Nanobody variants against a Bacillales OmpR/PhoB-type domain

This site on an OmpR/PhoB-type domain-containing protein from Bacillales mixes nonpolar and aromatic side chains with charged arginines, spread over strands and loops. A binder has to cover the greasy surface while leaving the polar groups either paired or in water. The binder here is a 115-residue nanobody. All structures and effects on binding are a prediction model's plausible guesses, and none has been measured.

Target sequence: MYLDKDCYLDVSQEVLVKRGLRIHFSRIQFRILERLAQDICRPVSSEEIIAYAWGPHSLVSKDELYVYINRIRNRLEDNPKKPKYLLSVRGYGYILFQRVKDTDLLKKH

Starting nanobody: QLQLVESGGGLVQAGGSMRLSCAASRNIFLYELGWHRQAPGKQRELVAKILIFSPTYADSVKGRFTISRDNTKNTVYLQMNSLKVEDTAVYYCAAFSLIDDGKYWGQGTQVTVSS

Predicted starting complex, target first:
């Protein structure tokens, strides 16, 4: 799945390919990304992300999720302080954005 | 930026119903959408808001008013039932961005409830 023309999330290999470099995530970090990718460009609640990444009966808090989001941003984002792919949705959860231009999508056909 | 245009206001008898609409100039999916109202001599107050698909209502309108959204039409609605004279106000549509600090308001629509 392309997040940008030079940023590809490989779900089967649990890696990010960014500008030709392969970046591995921890199992939990990858499950968070995977859940968000299932609803790409649509917000996912913190409760849903936690249930997917740690299990439906987990006692993991939203504050602990925030720690993992920051760790993911440090590897995913060009500037983790100004994210463009992994954004917070205030009072709800998180969203994973695609930044692929329409012209790039047409070239793939 | 995001433009909001309310419609559906007017004069209605007490006990009646009215539906307000608010059309947005672009996609509203990542906004908390709301209706606020301001009666003469009073401060603007929250009536209803909807976070993604989770509505919240002021106590004075619970069970009478329903907020909803249609993301395909970029429109938010307020269904107002069992209207009271106390519901007389200018009603404003609001959209507050969930991903930045953007806050947008419509120009308002008058709702007048006569006894």
């Amino acid at each position: 799945m392309y997040l940008d023309k030079d940023c590809y999330l490989d779900v089967s290999q649990e890696v990010l390919v960014k500008r030709g470099l392969r970046i591995h995530f921890s199992r939990i970090q990858f499950r968070i990304l995977e859940r968000l990718a299932q609803d790409i460009c649509r917000p996912v609640s913190s409760e849903e992300i936690i249930a997917y990444a740690w299990g439906p009966h987990s006692l993991v808090s939203k504050d602990e999720l925030y720690v993992y989001i920051n760790r993911i941003r440090n590897r995913l984002e060009d500037n983790p302080k100004k994210p463009k792919y992994l954004l917070s949705v205030r009072g709800y959860g998180y969203i994973l954005f695609q930044r692929v231009k329409d012209t790039d999508l047409l070239k793939k056909h | 930026q995001l433009q909001l245009v309310e419609s559906g206001g007017g004069l209605v008898q007490a006990g009646g119903s009215m539906r307000l609409s608010c059309a947005a100039s672009r996609n509203i999916f990542l906004y908390e959408l709301g209706w606020h109202r301001q009666a003469p001599g009073k401060q603007r107050e929250l009536v209803a808001k909807i976070l993604i698909f989770s509505p919240t209502y002021a106590d004075s309108v619970k069970g009478r008013f329903t907020i909803s959204r249609d993301n395909t039409k970029n429109t938010v609605y307020l269904q107002m039932n069992s209207l009271k004279v106390e519901d007389t106000a200018v009603y404003y549509c609001a959209a507050f961005s969930l991903i930045d600090d953007g806050k947008y308001w419509g120009q308002g629509t008058q709702v007048t409830v006569s006894s």

Numbering is sequential along each chain, not by an antibody scheme. At the start, the nanobody's CDR1 loop lies against target Arg42, Pro43, Ile95 and Phe97, CDR2 against Gly91 and Tyr92, and CDR3 against Val89 and Arg90. Every substitution is in the binder, and each variant is compared with its parent, the best design so far.

The first variant changes Phe53 to Lys in CDR2, where the ring has no steady contact with the target. With this substitution applied, predicted binding is enhanced. The lysine finds no steady partner either, though binder Asn27 gains a hydrogen bond to the backbone of target His109. A charged side chain may suit a position facing water. Lys53 is carried forward.

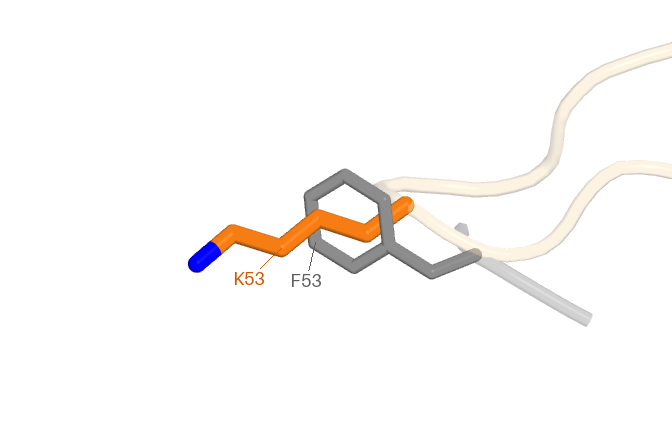
Phe53 to Lys, with the old side chain gray and the new one orange; target residues, blue in close-ups, are too distant to appear here. Dashes in these pictures mark polar contacts in a single prediction; the text goes by what most predictions agree on, which may be fewer bonds.

Ile52 to Phe alters a CDR2 residue that rests on target Tyr92. Carrying it, the binder is expected to attach far less firmly. No reliable bound arrangement emerges, perhaps because the ring is too bulky for the space isoleucine fills.

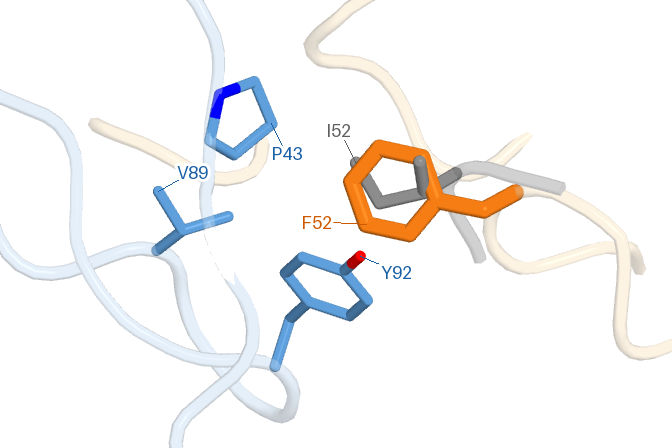
Ile52 to Phe, with target Pro43, Val89 and Tyr92.

Leu98 to Gln replaces a CDR3 residue that presses on target Val89 and shares a backbone-to-backbone hydrogen bond with target Arg90. The modelled interaction suffers greatly, and the binder cannot be placed with confidence. Glutamine offers the same backbone groups, so the loss of nonpolar packing is the likely cause.

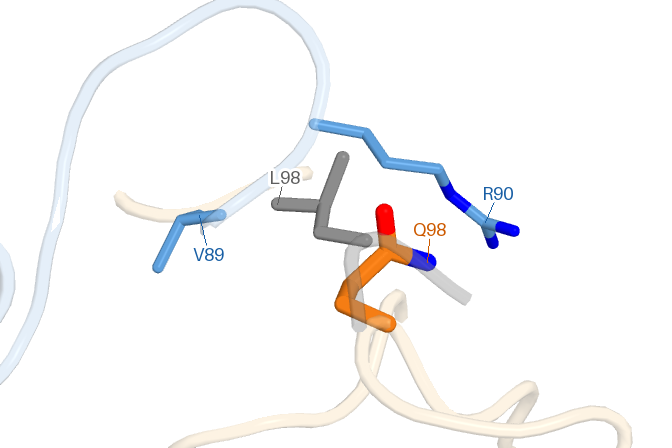
Leu98 to Gln, with target Val89 and Arg90.

Asp101 to Thr removes a CDR3 charge that only grazes target Arg90. By the model's reckoning, this variant binds about as well as the parent. Threonine makes no lasting contact and binder Asn27 loses its hydrogen bond, suggesting that neither interaction matters much. The parent keeps Asp101.

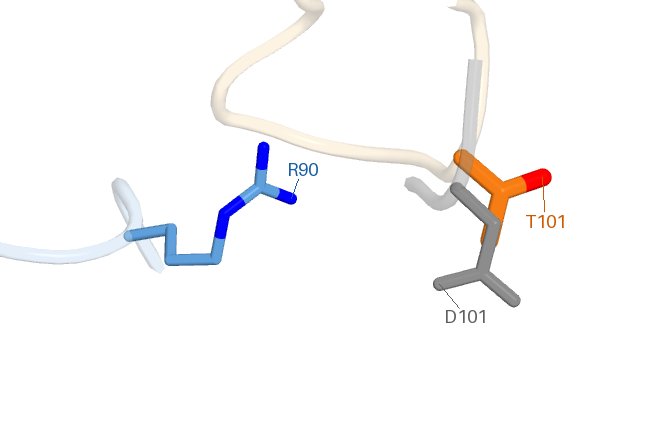
Asp101 to Thr, with target Arg90.

Ile99 to Leu moves the branch point of a CDR3 side chain that brushes target Leu87 and Ser88. With this change, predicted binding is reduced. Leucine settles against target Leu87, while the hydrogen bond from binder Asn27 disappears. That bond was lost harmlessly in the previous variant, so the contacts do not readily explain the decline.

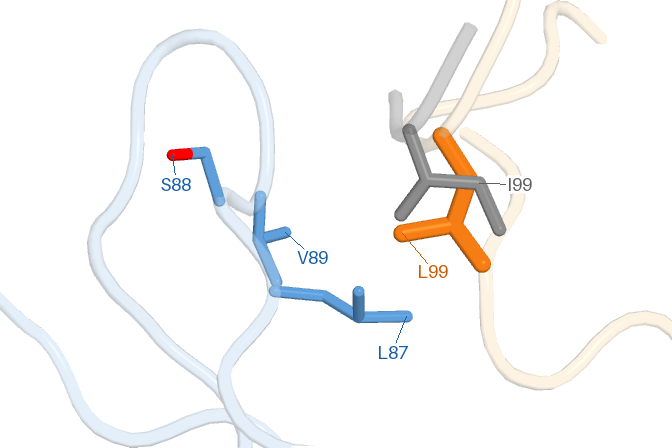
Ile99 to Leu, with target Leu87, Ser88 and Val89.

Leu30 to Met changes the CDR1 residue lying on target Pro43, Ile95 and Phe97. The binder is predicted to hold far less firmly, and its position becomes uncertain. Methionine is also nonpolar, but its slender, flexible chain may cover this patch poorly.

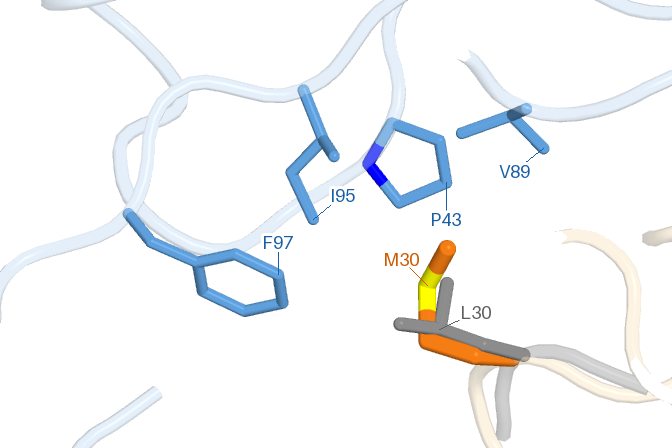
Leu30 to Met, with target Pro43, Val89, Ile95 and Phe97.

Leu98 to Ser puts a small polar residue where leucine meets target Val89 and the Arg90 backbone. The computed interaction suffers badly, with no dependable docking. Two polar residues of different sizes now fare alike, which points to a need for hydrophobic contact with target Val89.

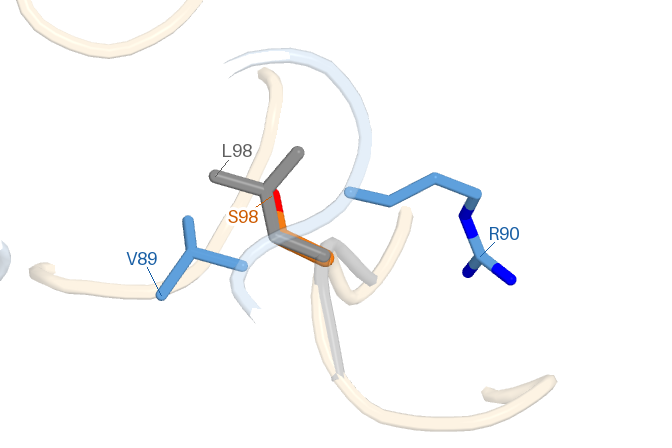
Leu98 to Ser, with target Val89 and Arg90.

Ser97 to Ile enlarges a CDR3 residue whose backbone hydrogen-bonds to target Arg90. The model rates this variant a far weaker binder than the parent and finds no convincing complex. No target residue lies close to the side chain, so the bulk may instead disturb the binder's own loop.

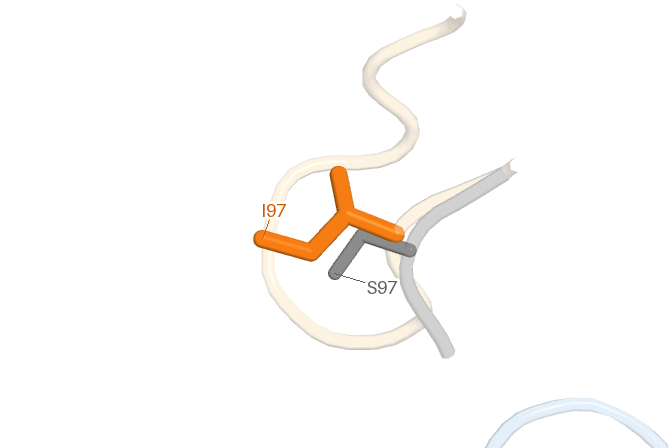
Ser97 to Ile, laid onto the parent's pose, with no target residue near enough to draw.

Phe29 to Asp replaces a CDR1 ring that leans on target Arg42, Pro43 and His109. With aspartate in place, predicted binding improves. It makes no steady contact, and binder Asn27 loses its hydrogen bond, so direct contacts do not account for the gain. A loose electrostatic attraction to target Arg42 is one possibility. Asp29 joins Lys53 in the parent.

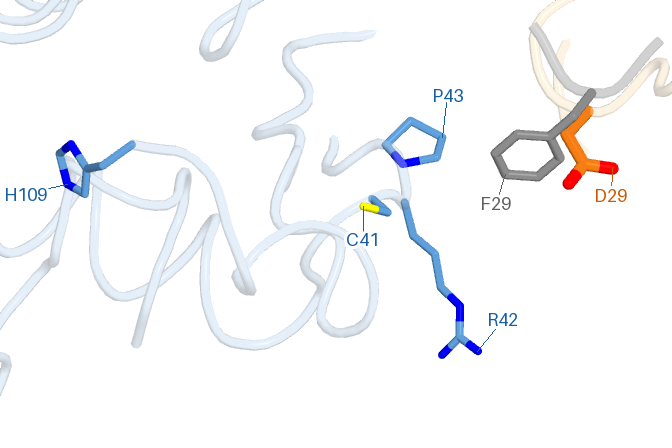
Phe29 to Asp, with target Cys41, Arg42, Pro43 and His109.

Ser97 to Val places a compact branched side chain on the residue whose backbone bonds to target Arg90. Carrying it, the binder is expected to attach much less firmly. The complex is poorly defined, suggesting that even valine crowds or reshapes the loop, or that the serine hydroxyl is missed.

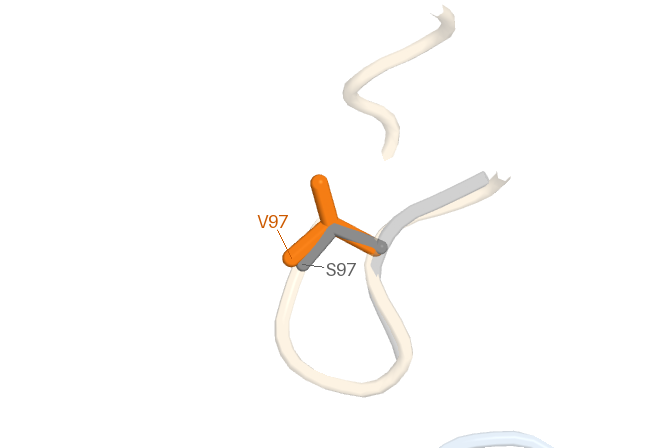
Ser97 to Val, laid onto the parent's pose, with no target residue near enough to draw.

Leu30 to Trp introduces a large aromatic group where leucine, in this parent, touches target Pro43 and Ile95. The predicted interaction benefits. Tryptophan lies against target Ile95 and Phe97, and the binder shifts: its Leu51 gains contact with target Tyr92, while its Leu98 stops packing against target Arg90. A broad, rigid ring probably covers the nonpolar patch in a way that flexible methionine cannot. Trp30 is carried forward.

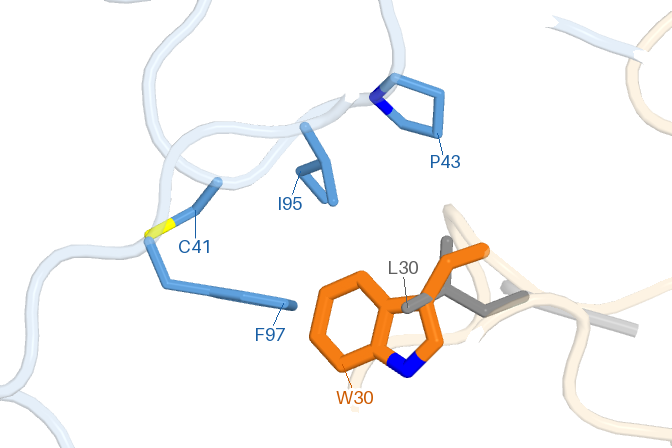
Leu30 to Trp, with target Cys41, Pro43, Ile95 and Phe97.

Asn27 to Asp adds a charge at a CDR1 position that now has no steady target contact. By the model's reckoning, the variant is a far weaker binder than the parent, with no trustworthy placement. The contacts offer no explanation, though a second negative charge near binder Asp29 might unsettle the loop.

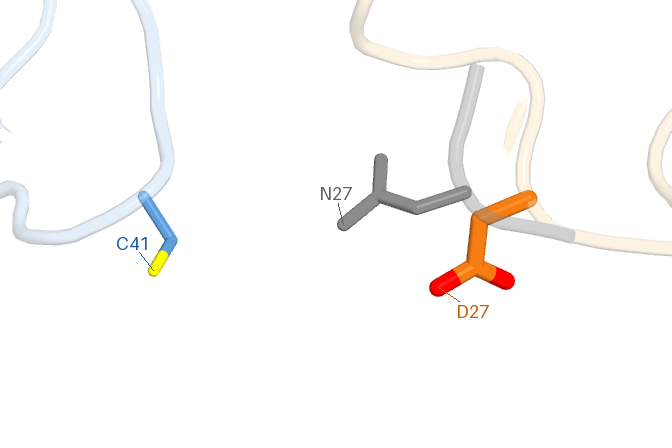
Asn27 to Asp, with target Cys41.

Leu51 to Trp enlarges a CDR2 residue resting on target Tyr92. With this substitution, computed binding is sharply reduced. The tryptophan meets target Val89 instead. Salt bridges form from binder Asp29 to target Arg42 and from binder Asp101 to target Arg90, but binder Ser97 and Asp100 lose their backbone hydrogen bonds to Arg90. The ring seems to disturb the fit of CDR3, at a cost the new charge pairs do not repay.

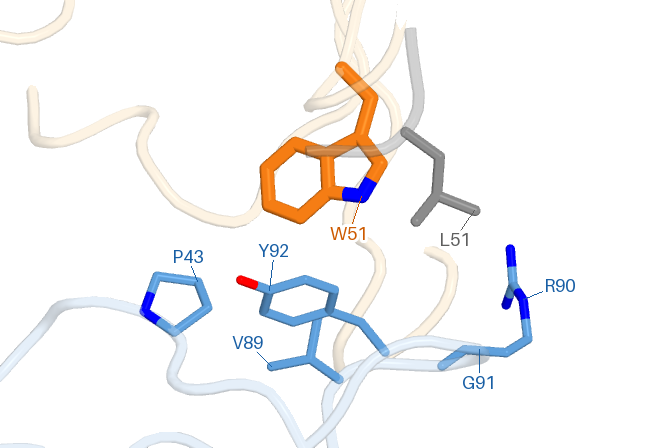
Leu51 to Trp, with target Pro43, Val89, Arg90, Gly91 and Tyr92.

Ile52 to Phe is tried in the current parent, where isoleucine touches both Pro43 and Tyr92 of the target. The binder is predicted to attach far less firmly and has no well-defined place on the target. The same result in two parents suggests a local problem of shape.

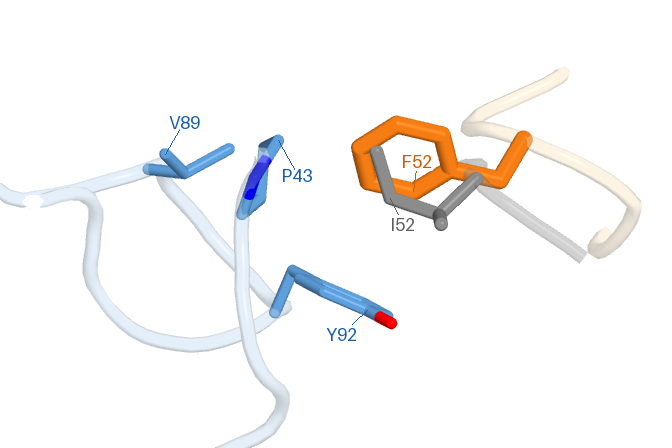
Ile52 to Phe, with target Pro43, Val89 and Tyr92.

Ser97 to Glu brings a negative charge to the residue whose backbone bonds to target Arg90. The modelled interaction suffers severely, leaving no credible bound structure. Charged and nonpolar replacements fare alike, and all are larger than serine, consistent with limited room within the loop.

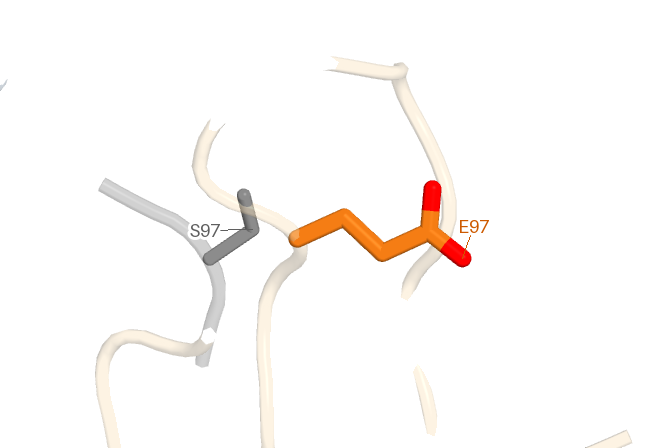
Ser97 to Glu, with no target residue near enough to draw.

Ile52 to Tyr sets a hydroxyl-bearing ring where isoleucine contacts target Pro43 and Tyr92. The model judges this variant a much weaker binder than the parent. Tyrosine keeps both contacts and binder Asp29 gains a salt bridge to target Arg42, but binder Leu51 comes off target Tyr92. As with phenylalanine, the ring probably takes up too much room.

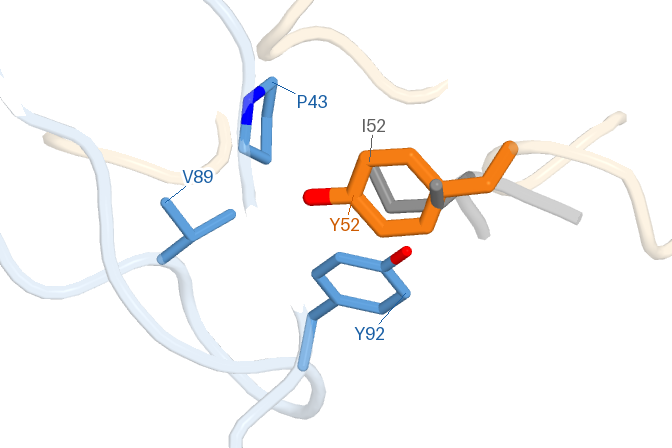
Ile52 to Tyr, with target Pro43, Val89 and Tyr92.

The best design overall combines Phe53 to Lys, Phe29 to Asp and Leu30 to Trp. It is predicted to bind far better than the start, and its interface is modelled with confidence.

Final nanobody: QLQLVESGGGLVQAGGSMRLSCAASRNIDWYELGWHRQAPGKQRELVAKILIKSPTYADSVKGRFTISRDNTKNTVYLQMNSLKVEDTAVYYCAAFSLIDDGKYWGQGTQVTVSS

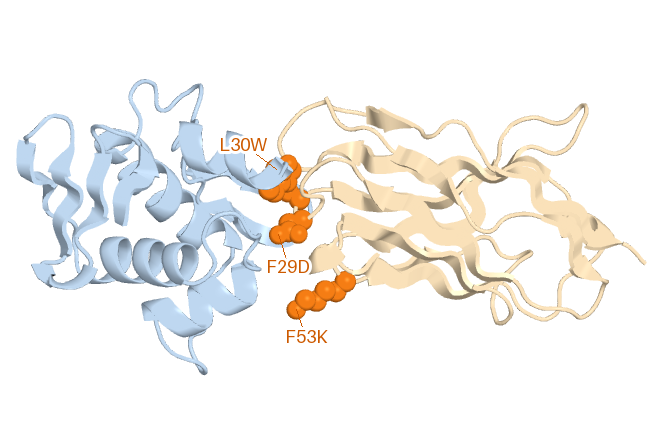
The whole final complex, with the target pale blue, the binder pale orange and the side chains that differ from the start as orange spheres.

The predictions favor a binder that combines backbone hydrogen bonds with closely fitted nonpolar packing. In CDR3, the backbones of Ser97, Leu98 and Asp100 bond to target Arg90, Leu98 covers target Val89, and Ile99 lies against target Leu87, Val89 and Phe97. This loop does best with small serine at 97, hydrophobic leucine at 98 and isoleucine at 99. In CDR1, a broad aromatic ring at 30 suits target Ile95 and Phe97. In CDR2, medium-sized aliphatic residues are preferred, with Leu51 on target Tyr92 and Ile52 on target Pro43 and Tyr92. At the binder's margins, Asp29 and Lys53 are favored over phenylalanine despite making no steady contact.

The changes to avoid in the binder, by these predictions, are aromatic rings at 51 or 52, larger residues at 97, polar ones at 98, leucine at 99, methionine at 30 and aspartate at 27. Added salt bridges to the target's arginines do not appear to make up for lost backbone bonds or disturbed packing.